# Mutations at the strand and helix interface of a minibinder against a CMP/dCMP deaminase

## The target surface and the starting design

The target is a zinc-binding CMP/dCMP deaminase, an enzyme that removes an amino group from cytosine nucleotides; the sequence used here may be one domain of it. The binder is a 79-residue minibinder. Both structures and binding outcomes in this chapter are computed, and nothing has been measured.

Target sequence: METDTGFKAALEEAQKGSDEGGVPIGAALVAADGKVLGRGHNMRIQKSSATLHAEISALENAGRLSAASYRGATMYTTLSPCDMCTGACIMYKIKRVVIGMILPAFSLLPC

Starting binder sequence: DMEIVQKITPEELRQMLRIQLKSFSPEEREKIVNESADEMYEAIKRRELPLYMRRVAEKGPESLEFKLLKRIFNPEDNQ

This is the structural model for those sequences.
């Protein structure tokens, strides 16, 4: 049951990322039937990667699946995806994204 | 057409905040969560997060709530 909840998996990945000393953002790709196809966390620090964000990491960890596997899938993420990760979801035809906290524009927080 | 859903429970929000505050002492982390989470959750629920952020900004950069928001908004810069 708990492995069928995508946001729980995303939070667990964020925790793993934090425990490794990295950026604490997690994601999980969940099939229409509730199966976790892949999960991951931001690997900027762990792999010195500017592009291996949580969502990209989840897609990579799912491996190359048939197009049917992505049909009806949901991407769960702890924080708003960036434009790159949104583009990846579009390319994989993942049409549902569940976000823990949608972040407004940073300019609303004075420095 | 992509469906974007914001969905978080109060307990999930508290857990996410604790993860963002790993570098704080356990005592400071729980204090910030206990003082901030309910107001933040209400702001999320009412779609008033920008107003919440302005209130926190008015407390100044030394407040723990301000430091929390900076970590959330700049997760790659806050290690």
């Amino acid at each position: 049951m708990e492995t069928d909840t995508g946001f729980k998996a995303a939070l667990e990945e964020a925790q793993k990322g934090s425990d490794e000393g990295g950026v604490p953002i997690g994601a999980a790709l969940v099939a229409a039937d509730g199966k976790v196809l892949g999960r991951g966390h931001n690997m900027r620090i762990q792999k010195s990667s500017a592009t291996l964000h949580a969502e990209i990491s989840a897609l990579e960890n799912a491996g190359r699946l048939s197009a049917a596997s992505y049909r009806g899938a949901t991407m769960y993420t702890t924080l708003s995806p960036c434009d790159m990760c949104t583009g990846a979801c579009i390319m994989y035809k993942i049409k549902r994204v569940v976000i823990g906290m949608i972040l407004p524009a940073f300019s609303l927080l004075p420095c | 057409d992509m469906e974007i859903v914001q969905k978080i429970t109060p307990e999930e929000l508290r857990q996410m905040l604790r993860i963002q505050l790993k570098s704080f002492s356990p005592e400071e982390r729980e204090k910030i969560v206990n003082e901030s989470a309910d107001e933040m959750y209400e702001a999320i629920k009412r779609r008033e997060l920008p107003l919440y952020m302005r209130r926190v900004a008015e407390k100044g950069p030394e407040s723990l709530e301000f430091k929390l928001l900076k970590r959330i908004f700049n997760p790659e810069d806050n290690q």

The surface covered by the binder centres on a target strand, Arg96 to Ile99, whose exposed backbone can pair with another strand. On one side lies a helix presenting Phe7, Leu11, Ala14 and Gln15. Beyond the strand, a mostly greasy loop runs from Met101 to Pro110, and a further patch combines Val23, Pro24 and Ile25 with the charged Arg44.

In the starting design, binder strand residues Glu3, Val5 and Lys7 pair through their backbones with the target strand. Helix 1 of the binder lies over the target helix, helices 2 to 4 cover the greasy loop, and the C-terminal tail reaches Val23 and Arg44. The starting design is the first current lead.

## Isoleucine 72 to leucine

This mutation, in binder helix 4, is predicted to leave binding about the same, and the current lead stays. Ile72 packs against the target's Met101. Leu72 only grazes Met101, along with Leu79 and Leu103. The two side chains are similar in size and greasiness, which probably explains the small effect.

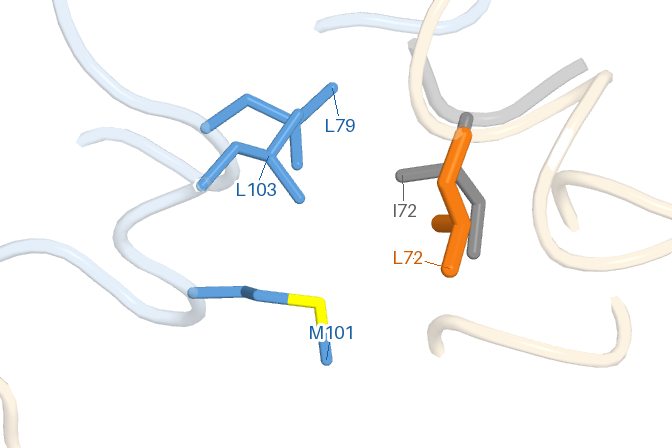
Isoleucine 72 to leucine, with the old side chain in gray, the new one in orange, and target residues Leu79, Met101 and Leu103 in blue. In every panel, a dashed line is a polar contact in that particular model; the discussion ignores those that don't recur across predictions.

## Glutamate 12 to tyrosine and isoleucine 19 to valine

With both helix 1 mutations in place, the design is predicted to bind far worse and is set aside. In the lead, Glu12 lies against the target's Phe7 and Leu11, while Ile19 covers Ala14 and Gln15. The model settles on no reliable placement for the double mutant, so there are no new contacts to interpret. The larger aromatic ring or the shortened side chain could be responsible; the pair cannot be separated.

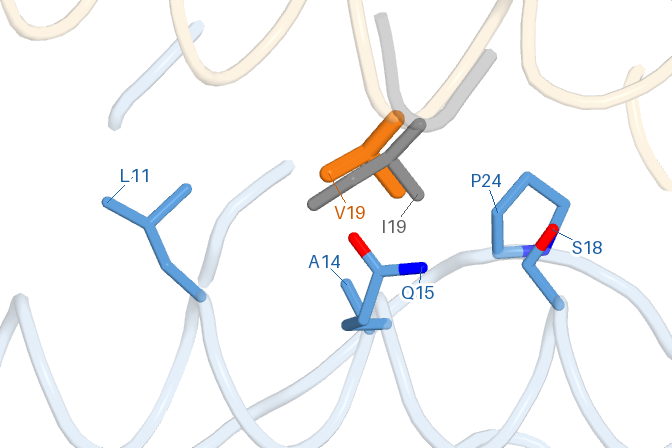
Isoleucine 19 to valine, shown with target residues Leu11, Ala14, Gln15, Ser18 and Pro24.

## Phenylalanine 73 to methionine

Predicted binding is about the same after this helix 4 mutation, so phenylalanine remains in the lead. Phe73 packs against the target's Leu103 and Pro104. Met73 touches both only lightly, together with Ser107 and Leu109. Nearby, Ile72 gains Leu103 and Leu49 loses Pro104. Methionine is also large and greasy, so it plausibly serves this patch about as well.

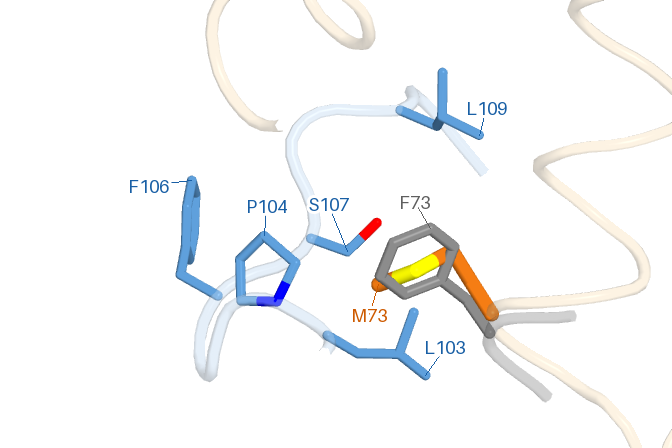
Phenylalanine 73 to methionine, shown with target residues Leu103, Pro104, Phe106, Ser107 and Leu109.

## Glutamine 6 to phenylalanine and phenylalanine 73 to leucine

The pair is predicted to bind far worse, and neither mutation is kept. Gln6, on the binder's strand, uses its side chain to hydrogen-bond the backbone of the target's Ile102 and also packs against that residue. Phenylalanine cannot make that side-chain hydrogen bond, which may contribute to the loss. Leucine 73 changes at the same time, however, and no dependable pose emerges to show what either residue does.

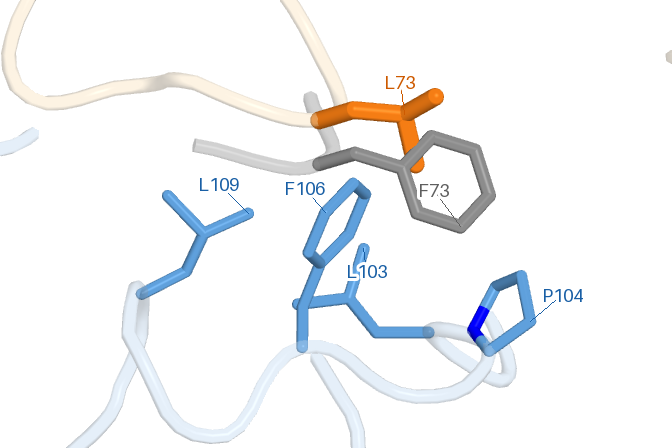
Phenylalanine 73 to leucine, shown with target residues Leu103, Pro104, Phe106 and Leu109.

## Methionine 16 to leucine and phenylalanine 73 to methionine

Together these mutations are predicted to bind better, and the double mutant becomes the current lead. In helix 1, Met16 touches the target's Leu11, Thr78, Leu79 and Met101; Leu16 keeps only Thr78 and Leu79. Met73 holds Leu103 and Pro104 and adds Leu109, while Phe66 and Leu69 lose Leu109. Because methionine 73 alone changes little, the gain appears to need leucine 16, either by itself or in combination. The contact changes are mixed and do not fully explain it.

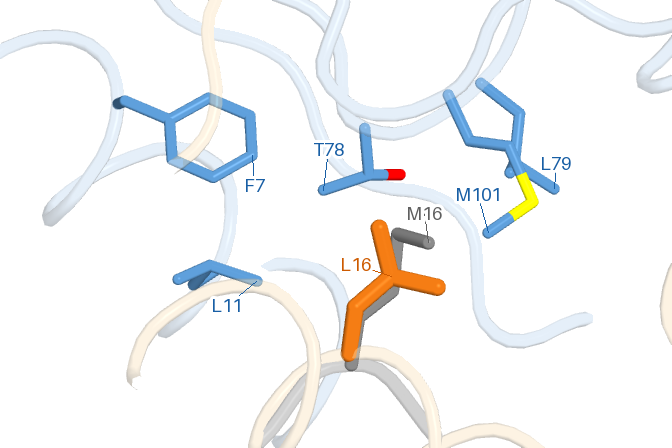
Methionine 16 to leucine, shown with target residues Phe7, Leu11, Thr78, Leu79 and Met101.

## Lysine 22 to histidine and isoleucine 44 to leucine

This pair, too, is predicted to bind better than the lead it starts from, and both mutations are carried forward. Lys22, in the loop after helix 1, forms a salt bridge with the target's Asp19. His22 gives that up and makes only light contact with Ser18 and Pro24. In helix 2, Ile44 skims Met101, whereas Leu44 packs firmly against it. That added greasy contact may help, but the two mutations are never tested apart.

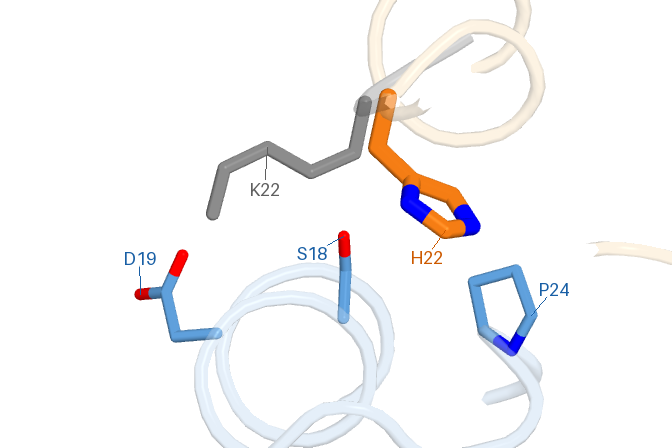
Lysine 22 to histidine, shown with target residues Ser18, Asp19 and Pro24.

## Leucine 16 to valine and alanine 57 to aspartate

The result is a far worse predicted binder, and the current lead stands. Leu16 now touches Leu11, Thr78 and Leu79 of the target; the shorter Val16 loses all three and meets Phe7 instead. In helix 3, Ala57 grazes Leu109 and Pro110, while Asp57 has no lasting target contact. Lys7 also loses its backbone pairing with Ile99. A smaller side chain at 16 and a charge near a greasy patch are both plausible causes.

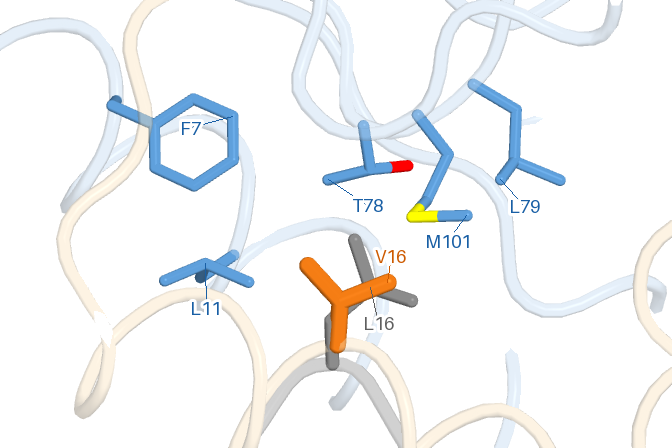
Leucine 16 to valine, shown with target residues Phe7, Leu11, Thr78, Leu79 and Met101.

## Leucine 13 to glutamine and glutamine 79 to asparagine

Binding is predicted to be far worse with these two mutations, and the lead is unchanged. Residue 13, in helix 1, brushes the target's Met101 both before and after, and residue 79 in the tail has no steady contact either way. The disturbance appears elsewhere: Gln6 loses its hydrogen bond to the Ile102 backbone, Lys7 its pairing with Ile99, and Leu16 its contact with Leu79. The direct contacts of the mutated residues do not explain so large a drop.

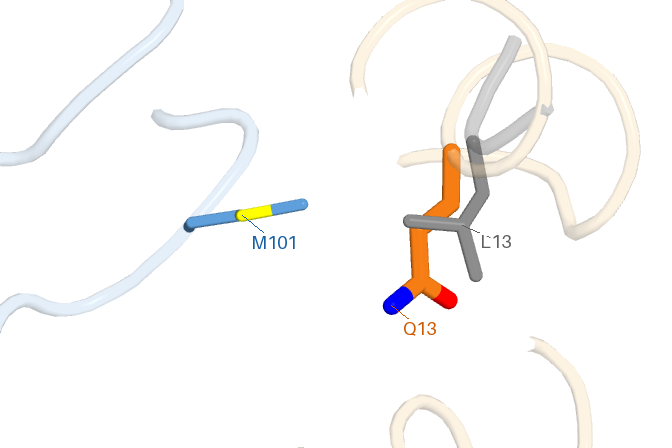
Leucine 13 to glutamine, shown with target residue Met101.

## Lysine 7 to arginine and glutamine 15 to methionine

These mutations are predicted to make no real difference, so the lead keeps lysine and glutamine. Arg7 retains the backbone pairing with the target's Ile99 and forms a salt bridge with Asp4, but it also sits near the like-charged Arg96. Those opposing charge effects may roughly cancel. In helix 1, Met15 packs against Leu11 just as Gln15 does.

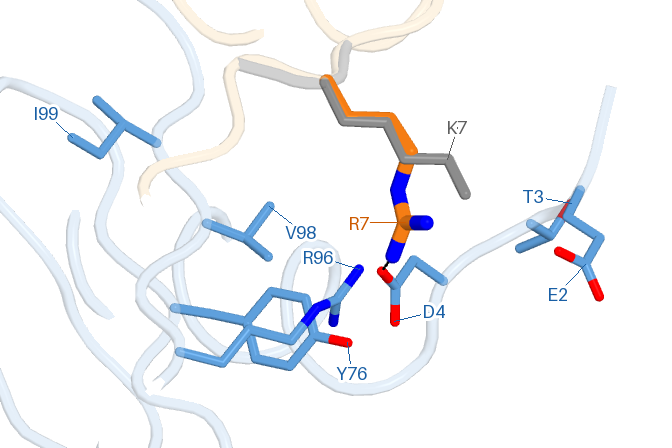
Lysine 7 to arginine, shown with target residues Glu2, Thr3, Asp4, Tyr76, Arg96, Val98 and Ile99.

## Methionine 2 to leucine and isoleucine 8 to phenylalanine

Mutating both ends of the binder's strand is predicted to bind far worse, and neither change is adopted. Met2 packs against the target's Cys89, Ile90, Lys95 and Val97; Leu2 keeps the last two, gains Thr86 and loses Cys89 and Ile90. Ile8 touches Phe7 and Gly100, but Phe8 keeps only Gly100. Gln6 also loses its hydrogen bond to Ile102. The bulkier ring at 8 may fit poorly, although leucine 2 could share the blame.

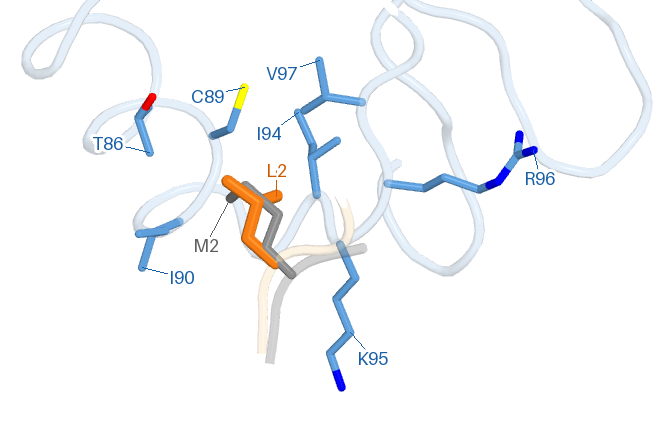
Methionine 2 to leucine, shown with target residues Thr86, Cys89, Ile90, Ile94, Lys95, Arg96 and Val97.

## Methionine 40 to aspartate

This single mutation in helix 2 is predicted to bind far worse, leaving the lead in place. Met40 packs against the target's Met101; Asp40 has no steady contact with the target. The whole pose shifts, Ile72 loses Met101, and Gln6 trades the Ile102 backbone for that of Gly100. A short, charged side chain is probably a poor replacement beside greasy Met101.

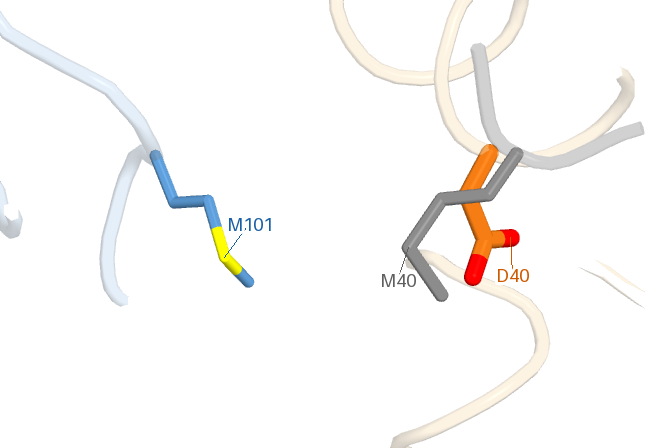
Methionine 40 to aspartate, shown with target residue Met101.

## Glutamate 12 to threonine and proline 75 to arginine

The double mutant is predicted to bind worse, though not drastically so, and is not carried forward. Glu12 packs against the target's Phe7 and Leu11 despite sitting near the like-charged Asp4. Thr12 removes that charge clash but keeps only Leu11. In the tail, Pro75 covers Ile25 and Leu79, while Arg75 just skims Val23. Lost greasy contact is a likely factor, with the share of each mutation unknown.

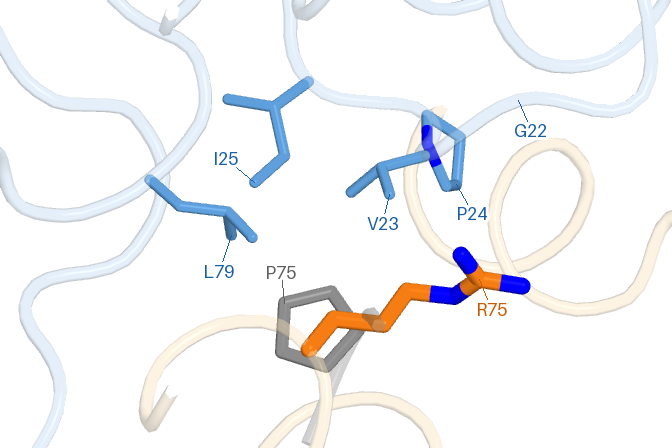
Proline 75 to arginine, shown with target residues Gly22, Val23, Pro24, Ile25 and Leu79.

## Leucine 13 to alanine and leucine 44 to glutamate

Here the prediction is again far worse binding, and the lead retains both leucines. Ala13 loses the light touch on the target's Met101. Glu44 still packs against Met101, and its side chain gains a hydrogen bond to the Ile102 backbone. Meanwhile, Gln6 loses its own contacts with Ile102. Placing a charge against Met101 may cost more than the new hydrogen bond returns, but alanine 13 may also contribute.

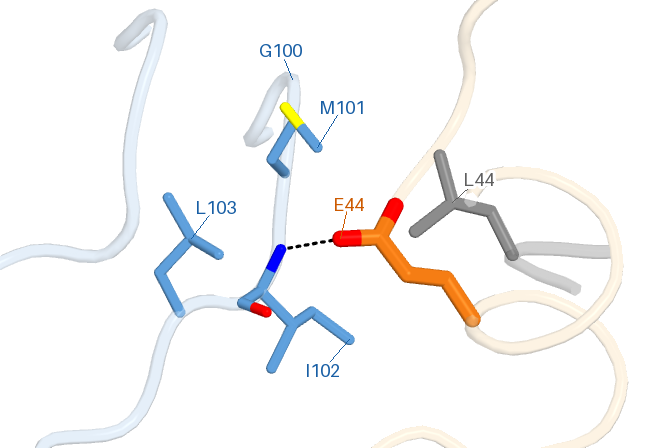
Leucine 44 to glutamate, shown with target residues Gly100, Met101, Ile102 and Leu103.

## Methionine 40 to arginine and glutamate 76 to leucine

The combination is predicted to bind far worse, so the current lead remains. Met40 covers the target's Met101, and Glu76, in the tail, forms a salt bridge with Arg44 while packing against Val23. Leucine has no charge with which to keep that salt bridge, and arginine puts a charge where methionine was. Either could hurt, but the model gives no trustworthy pose in which to check.

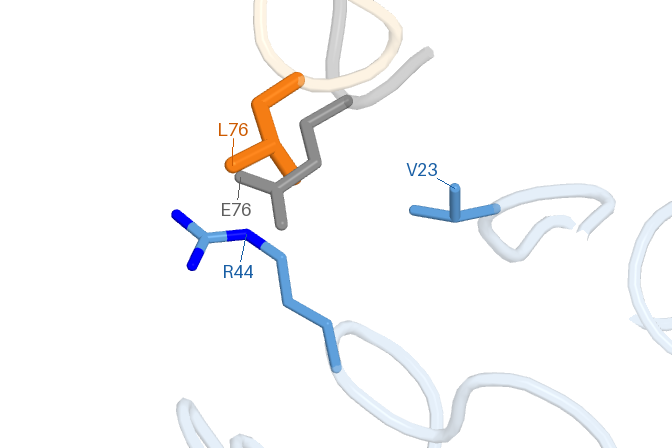
Glutamate 76 to leucine, shown with target residues Val23 and Arg44.

## Leucine 17 to glutamate and phenylalanine 66 to tyrosine

Predicted binding falls far below that of the lead, which is retained. Leu17, in helix 1, only grazes the target's Met101; Phe66, in helix 4, packs against Leu109 and Pro110. The mutations introduce a charge at 17 and a polar hydroxyl at 66, either of which may be unwelcome in greasy surroundings. With no settled pose, the contacts cannot say which matters.

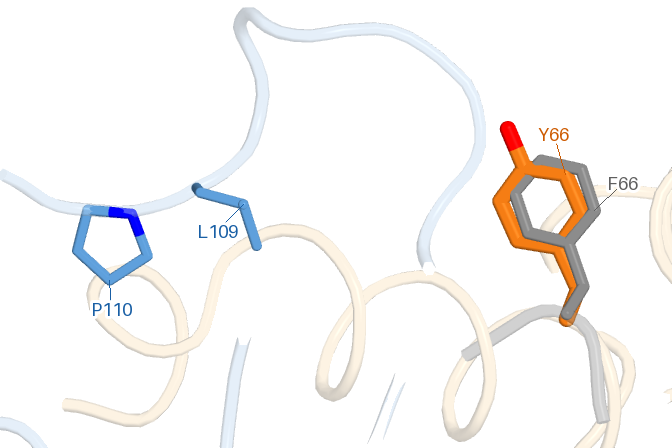
Phenylalanine 66 to tyrosine, shown with target residues Leu109 and Pro110.

## Glutamine 20 to histidine

This helix 1 mutation is predicted to bind better on its own, and it joins the current lead. Gln20 hydrogen-bonds the backbone of the target's Pro24 through its side chain. His20 keeps that bond and also packs against Pro24, so its ring probably adds contact without giving up polarity. Pro75 gains Val23, while Leu16 loses Leu79 and Ile19 loses Leu11.

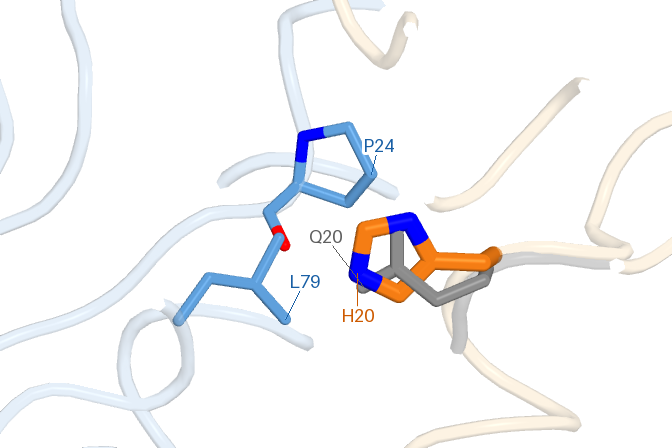
Glutamine 20 to histidine, shown with target residues Pro24 and Leu79.

## Glutamate 3 to lysine

Reversing the charge on the binder's strand is predicted to leave binding about the same, and the lead keeps glutamate. Glu3 forms a salt bridge with the target's Arg96 and pairs through its backbone with Lys95 and Val97. Lys3 loses the salt bridge but preserves the pairing. The retained backbone bonds may explain why the change costs so little.

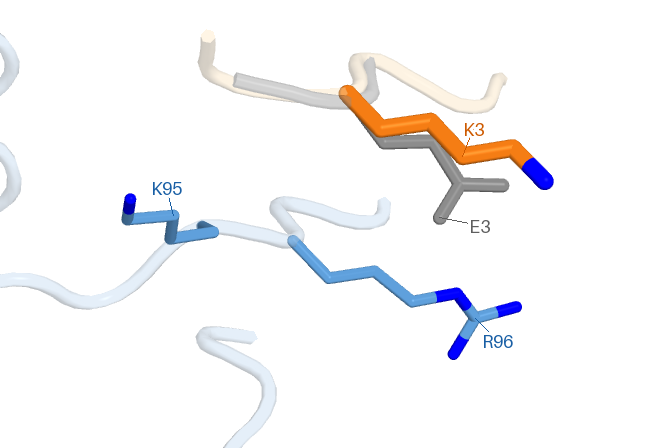
Glutamate 3 to lysine, shown with target residues Lys95 and Arg96.

## The resulting design

The overall best design is the lead containing histidine 20. It differs from the start by leucine 16, histidine 20, histidine 22, leucine 44 and methionine 73, and is predicted to bind far better than the starting design.

Final binder sequence: DMEIVQKITPEELRQLLRIHLHSFSPEEREKIVNESADEMYEALKRRELPLYMRRVAEKGPESLEFKLLKRIMNPEDNQ

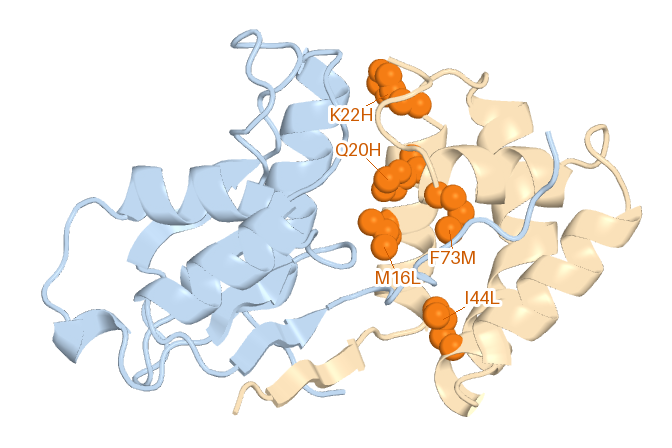
The whole final complex, with the target in pale blue, the binder in pale orange, and the side chains that differ from the start as orange spheres.

## What this target wants from a binder

The predictions favor a binder strand paired with the target's Lys95 to Ile99. Glu3, Val5 and Lys7 supply this pairing through their backbones, so the side chains at 3 and 7 seem to have some freedom: lysine at 3 is tolerated, as is arginine at 7 alongside methionine 15. Gln6 is worth keeping for its side-chain hydrogen bond to Ile102, though its replacement was tried only with a second mutation.

Around Met101, the predictions favor greasy side chains. Methionine at 40 has the clearest support, since aspartate alone is strongly unfavorable and arginine fares no better in a pair. Leucine at 44 and 16 belongs to improved combinations, while glutamate at 44 and valine at 16 appear in poor ones. Position 72 accepts isoleucine or leucine. Near Leu103 and Pro104, position 73 accepts phenylalanine or methionine; leucine there remains unresolved.

At Pro24, histidine 20 is the best-isolated improvement, combining a hydrogen bond with packing. In the tail, Pro75 and Glu76 are sensible to keep for Val23, Ile25 and Arg44, although their mutations were tested only in pairs. The main thing to avoid is a charge facing Met101. More tentatively, the predictions also caution against polar or charged replacements at 13, 17 and 66, even where the direct contacts look minor.